Student: The target is pyridoxamine 5'-phosphate oxidase.

Target sequence: MLFNENESLSEIWQAVVHELHRGALDPKHPFRFANLGTIGKYGPEVRTVVIRSIGKNFEFHCFTDYRSEKVADLTASPIGTLHFYHSQKRVQIRIKAEVEIHHQDAVAKHFWKKVPNEAQNAYTSTLAPGTPISDPESGFDWAEKTDDQFFTVLKFIPQSIEALQLNGLRHLRILFSKKESWEGQWLVP

Starting binder: MKYSEEDVEELEELIKRLIEEYGLGEEEVRYLERLAKDLMEEGRSVEEIKEMLEKYAKYYSEQ

Modelled complex:
Amino acid sequence: MLFNENESLSEIWQAVVHELHRGALDPKHPFRFANLGTIGKYGPEVRTVVIRSIGKNFEFHCFTDYRSEKVADLTASPIGTLHFYHSQKRVQIRIKAEVEIHHQDAVAKHFWKKVPNEAQNAYTSTLAPGTPISDPESGFDWAEKTDDQFFTVLKFIPQSIEALQLNGLRHLRILFSKKESWEGQWLVP
Amino acid sequence: MKYSEEDVEELEELIKRLIEEYGLGEEEVRYLERLAKDLMEEGRSVEEIKEMLEKYAKYYSEQ
Repeated sequence: MLFNENESLSEIWQAVVHELHRGALDPKHPFRFANLGTIGKYGPEVRTVVIRSIGKNFEFHCFTDYRSEKVADLTASPIGTLHFYHSQKRVQIRIKAEVEIHHQDAVAKHFWKKVPNEAQNAYTSTLAPGTPISDPESGFDWAEKTDDQFFTVLKFIPQSIEALQLNGLRHLRILFSKKESWEGQWLVP
Repeated sequence: MKYSEEDVEELEELIKRLIEEYGLGEEEVRYLERLAKDLMEEGRSVEEIKEMLEKYAKYYSEQ
């Protein structure tokens, strides 16, 4: 369990924040991966993203390709949900966030320098994400020189965080909101 | 995985060193201590725990 009903909401907040930071810093932690929900042209869209860092102002950063469908979605509607699940602690975290798209700006360049040279190739593909191909090998055609042309940083600015922990028959649900200075509110599970 | 008393003392000494080296505040200290406990409960090797503590301390110093 990540928290229990006998802890103060402030203590539970600290536990949630700590666990989220584990995802940004530890590739083996389940909160390394989140499901990102976006408003698509024809309805809701969702995909897995990798949490690369959490900034000083509690902003979450993910890396993507500027040509991806998620960037198109967020350009049209800059709102996203990050969904996390820890199977061992049996806790779901949902973060509703405003999203900034950073491409060929100071933020994107800052993070690009931190991407290992080997990993930079993922953002230099000659084909956009989602392009139809005849076999998997056709999708690994990378440019001879790496550059940051398509490298994009999604900056998530949390507006609310909901924790739902499954405790046998006694589930616990809490909402933390930025509007309320991250003070917690117990909810019906 | 079980940890010896020497392992625990080594990790505690590392945390103290990192606090001083990076000038970490009270909040970051609590996060480092919690991180060490969590990684021990998960059965991580002492080497992995040290690497994560150093990574975390550096991360906070750069924020």

Every structure and outcome here comes from prediction, not from measurement.

The first binder variant is R34Q+R44D+Y59W. Arg34 rests on target Ala15 and His18. Arg44 forms a salt bridge with target Asp26, touches Lys28 and lies near Arg22. Tyr59 touches target His21 and Leu25 and hydrogen-bonds to the Ile54 backbone. What happens?

Tutor: The modelled interface deteriorates sharply, and the starting design remains the baseline. The binder cannot be placed reliably, so there are no new contacts to read. Asp44 might repel target Asp26, but no substitution can be blamed alone.

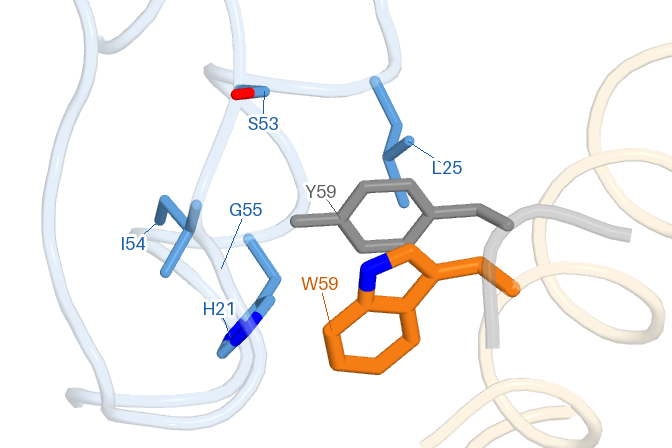
Y59W beside target His21, Leu25, Ser53, Ile54 and Gly55, with the old side chain gray, the new one orange and target residues blue. Throughout, dashed lines are the polar contacts of just the one model drawn; the discussion ignores those that don't recur across predictions.

Student: What about R34N+L35Y+M52R? Besides Arg34, this replaces Leu35 in helix 2, against target Arg22, and Met52 in helix 3, against target Leu25 and Asp26.

Tutor: It is predicted to be strongly deleterious. Again no dependable arrangement emerges, so the cause stays open.

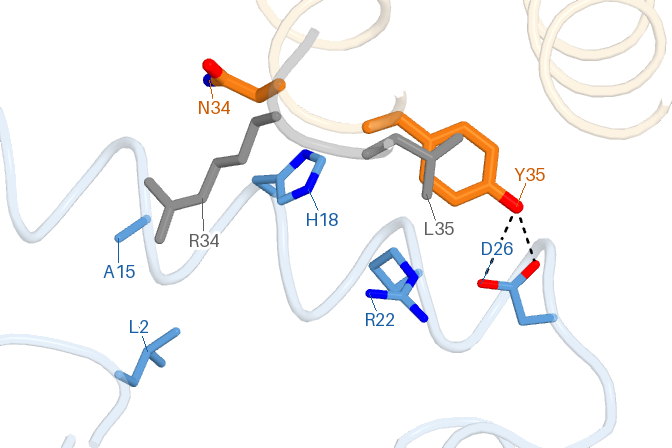
L35Y and R34N with target Leu2, Ala15, His18, Arg22 and Asp26.

Student: A36E changes a helix 2 residue with no lasting target contact. Does it matter?

Tutor: The predicted effect is neutral, and the baseline stands. Glu36 also finds no steady partner, which probably explains the tolerance.

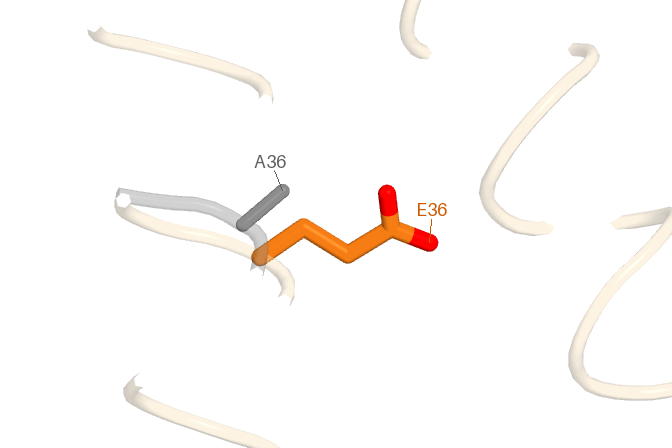
A36E, with no target residue close enough to draw.

Student: And R34L alone, where arginine lies against target Ala15 and His18?

Tutor: It is expected to make little difference and is not kept. Leu34 only grazes target His18, suggesting that the positive charge is dispensable here.

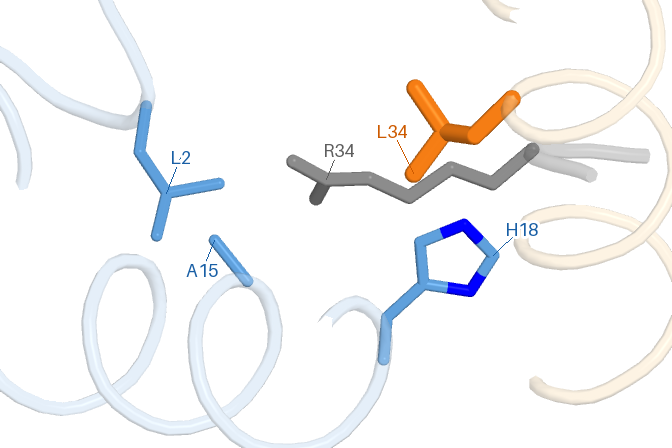
R34L with target Leu2, Ala15 and His18.

Student: Q63W replaces the binder's terminal glutamine, which touches target Lys56 and hydrogen-bonds to its backbone. How does it fare?

Tutor: By the model, it is about as likely to bind, so Gln63 stays. Trp63 lies against target His21 and Lys56, and that packing may offset the lost hydrogen bond.

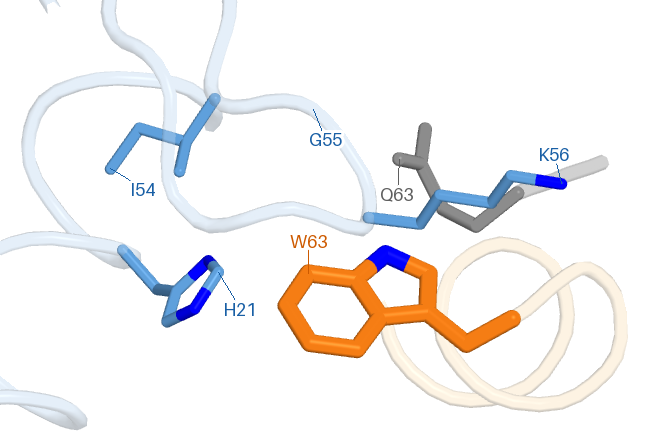
Q63W with target His21, Ile54, Gly55 and Lys56.

Student: In L35A+Y56Q+Y60E, Leu35 starts against target Arg22, while in helix 3 Tyr56 touches target Leu25 and Tyr60 skims target His21. What follows?

Tutor: The combination is predicted to be neutral and is set aside. Ala35 still meets target Arg22, Gln56 brushes target His18, Arg22 and Leu25, and Glu60 hydrogen-bonds to that histidine. Binder Lys55 loses its bond to the target Leu25 backbone, so gains and losses may cancel.

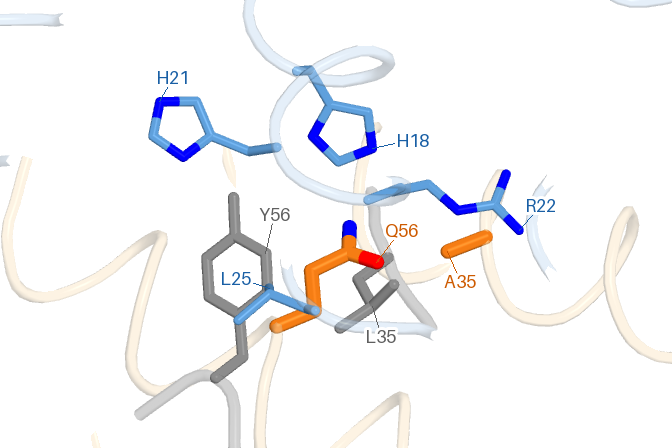
Y56Q and L35A with target His18, His21, Arg22 and Leu25.

Student: What of L35E+E62W+Q63M? Leu35 and Gln63 meet target Arg22 and Lys56 respectively, while Glu62 has no steady partner.

Tutor: The predicted effect is negative. The binder shifts, with Met63 now on target His18, Glu35 still on target Arg22 and Trp62 unengaged. Hydrogen bonds form to target Leu2 and Arg22, but those to Gln14, Leu25 and Lys56 vanish, apparently a poor trade.

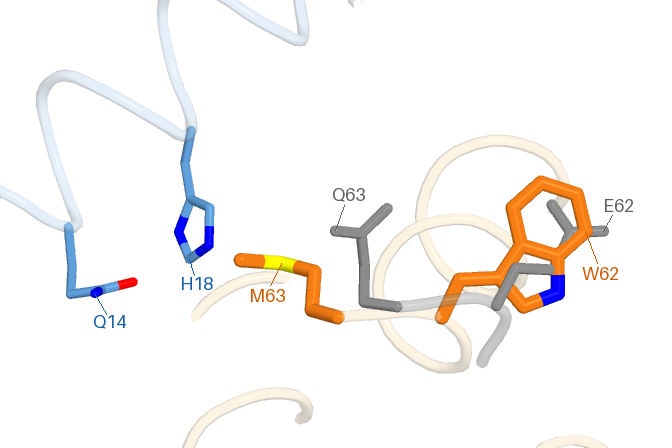
Q63M and E62W with target Gln14 and His18, the old binder laid onto the new pose.

Student: Y31F removes a hydroxyl in helix 2. Tyr31 hydrogen-bonds to target Gln14 and leans on His18. What is the result?

Tutor: The modelled interface improves, making this the baseline. Phe31 stays against target His18 without the hydrogen bond, and binder Lys55 gains packing against target Leu25. The ring seems to be the useful part, perhaps because an interface hydroxyl does not always repay the cost of leaving water.

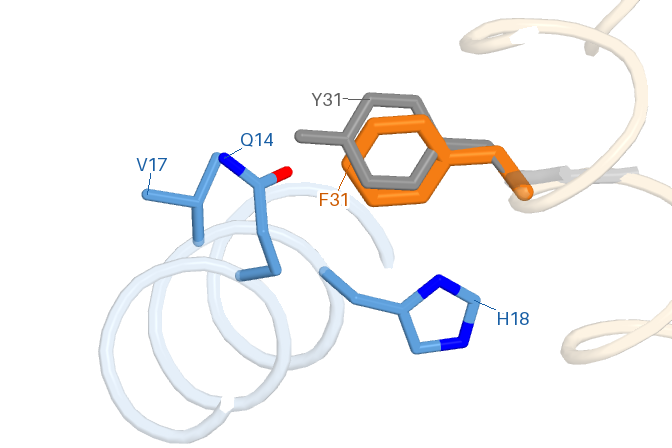
Y31F with target Gln14, Val17 and His18.

Student: How about R34S, shortening the side chain that covers target Ala15 and His18?

Tutor: That is expected to hurt. Ser34 keeps no steady contact, and binder Asp38 loses its hydrogen bond to target His18, although binder Tyr59 gains one to target His21. Since leucine is tolerated on the earlier baseline, size may matter more than charge.

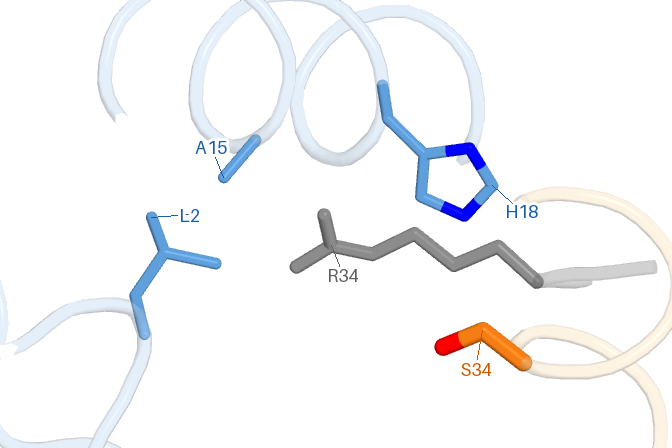
R34S with target Leu2, Ala15 and His18.

Student: And V8I+Y59H? Val8 in helix 1 has no regular target contact, and Tyr59 in helix 3 bonds to the target Ile54 backbone.

Tutor: The pair is predicted to be beneficial, and both join the baseline. His59 keeps the backbone bond, while Ile8 remains off the interface. A smaller ring or better packing within the binder could contribute, but the contacts do not explain the gain.

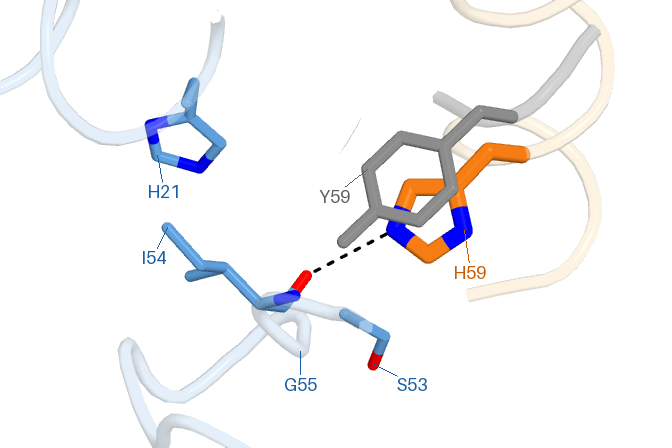
Y59H with target His21, Ser53, Ile54 and Gly55.

Student: Next is K16E+Y56H+Q63V. Lys16 in helix 1 has no steady partner, Tyr56 touches target Leu25, and Gln63 lies on target Gly55 and Lys56, bonding to the latter's backbone.

Tutor: By the model, this variant is far less likely to bind. His56 still touches target Leu25, but neither Glu16 nor Val63 engages. Binder Phe31, Arg34 and Leu35 lose some packing, though His59 gains some. The missing backbone bond may be part of the cost.

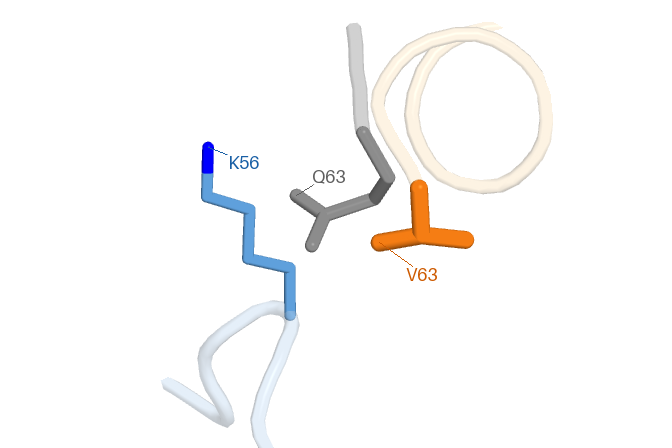
Q63V with target Lys56, the old binder laid onto the new pose.

Student: What if Y56H+Q63V alters those same contacts with target Leu25, Gly55 and Lys56, leaving binder Lys16 alone?

Tutor: The predicted effect is still strongly negative, so the loss does not require K16E. His56 stays on target Leu25, and Val63 scarcely reaches target Lys56.

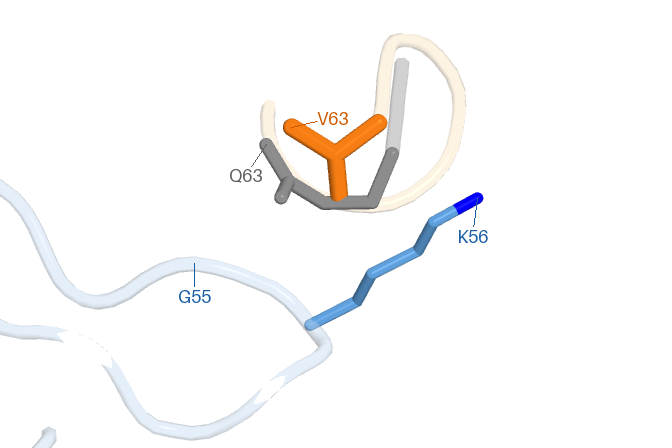
Q63V with target Gly55 and Lys56.

Student: And Q63V alone, replacing the glutamine bonded to the target Lys56 backbone?

Tutor: The modelled interface deteriorates, though less severely. Val63 touches target Lys56, but its side chain cannot hydrogen-bond and may be too small to compensate as tryptophan seems to. The comparison suggests that Y56H adds its own penalty in this setting.

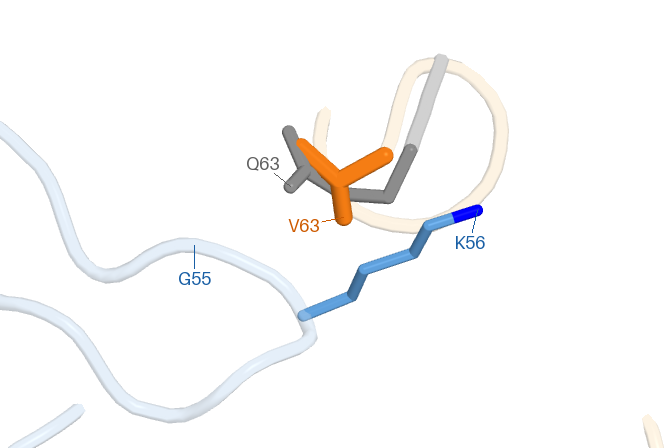
Q63V beside target Gly55 and Lys56.

Student: What does A36E do on the current baseline, where Ala36 still lacks a target partner?

Tutor: It is expected neither to help nor to hurt, and is not kept. Glu36 stays off the interface. Binder Tyr60 gains packing and a hydrogen bond with target His21, without evident benefit.

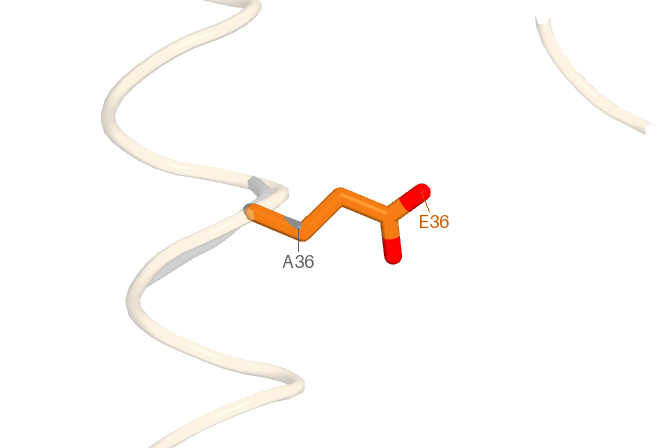
A36E, with no target residue near enough to show.

Student: Consider Y56H+Y60F+Q63V. Tyr56 touches target Leu25, Gln63 holds target Gly55 and Lys56, and Tyr60 has no steady contact in this baseline.

Tutor: The predicted effect is positive, and all three enter the baseline. His56 touches target Leu25, Val63 grazes target Lys56, and Phe60 has no lasting partner. Binder Asp38 gains a salt bridge to target Arg22, and binder His59 meets target Leu25 as binder Leu35 and Met52 leave it. Only Y60F separates this from Y56H+Q63V, so it accounts for the reversal, perhaps indirectly by changing how the helices settle.

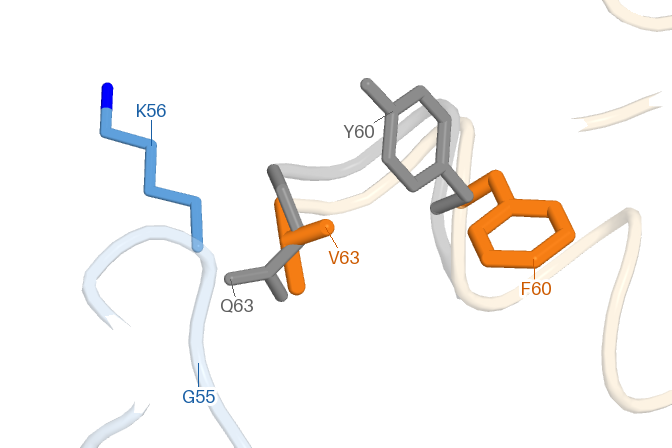
Q63V and Y60F with target Gly55 and Lys56.

Student: What about F31Y+E42N? Phe31 rests on target His18 and His21, and Glu42 in helix 2 forms a salt bridge with target Arg22, near Glu19.

Tutor: It is predicted to be strongly deleterious, with no trustworthy placement of the binder. Restoring the hydroxyl and removing the charge could both contribute, but their effects cannot be separated.

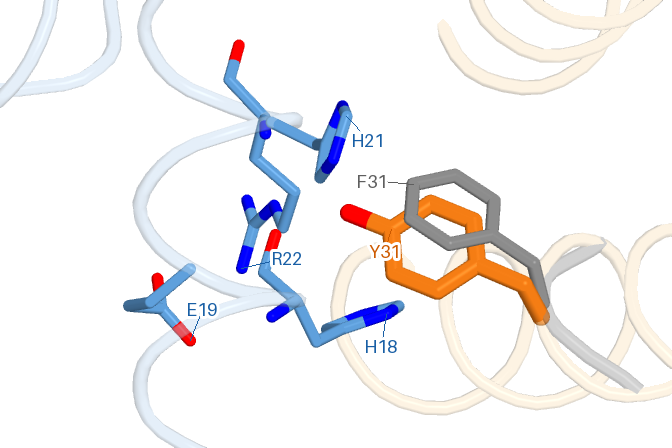
F31Y with target His18, Glu19, His21 and Arg22, the variant laid onto the earlier design's pose.

Student: And V63Q, where valine only brushes target Lys56?

Tutor: It is expected to help and becomes the baseline. Gln63 again lies on target Gly55 and Lys56 and bonds to the Lys56 backbone, probably thanks to its longer reach and amide tip.

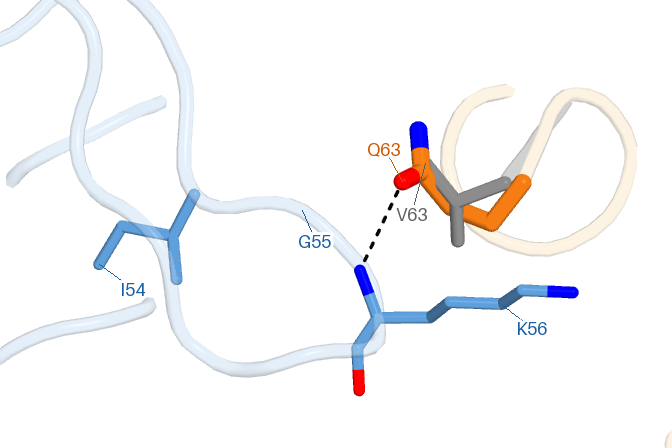
V63Q with target Ile54, Gly55 and Lys56.

Student: Which design is best overall?

Tutor: This one, carrying V8I+Y31F+Y56H+Y59H+Y60F. Its interface is confidently predicted, and by the model it is far more likely to bind than the start.

Final binder: MKYSEEDIEELEELIKRLIEEYGLGEEEVRFLERLAKDLMEEGRSVEEIKEMLEKHAKHFSEQ

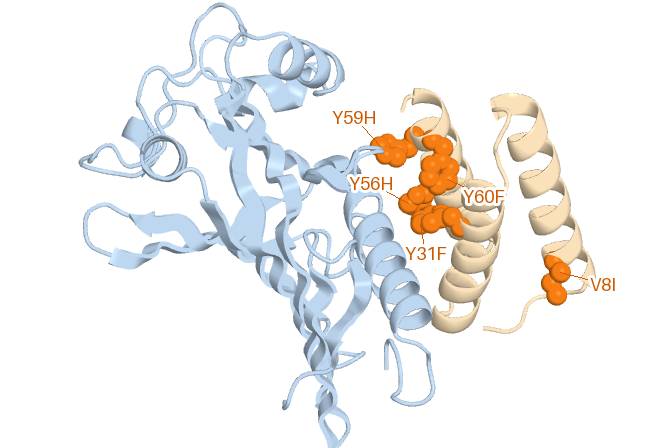
The final complex, with the target pale blue, the binder pale orange and side chains that differ from the start as orange spheres.

Student: What does this target want from a binder?

Tutor: In binder helix 2, the predictions favor phenylalanine at 31 against target His18 and His21, and a sizeable side chain at 34 over target His18. Acidic residues at 38 and 42 pair with target Arg22. Binder Arg44 and Glu48 complement target Asp26 and Lys28, although none of these salt bridges is tested alone.

In helix 3, binder His56 and His59 cover target Leu25. Binder Lys55, His59 and the terminal Gln63 supply polar side chains that bond to the target backbone at Leu25, Ile54 and Lys56. Phenylalanine is favored at 60, at least alongside His56.

The predictions argue against serine at 34, valine at 63, a ring hydroxyl at 31 and, probably, histidine at 56 while position 60 remains tyrosine.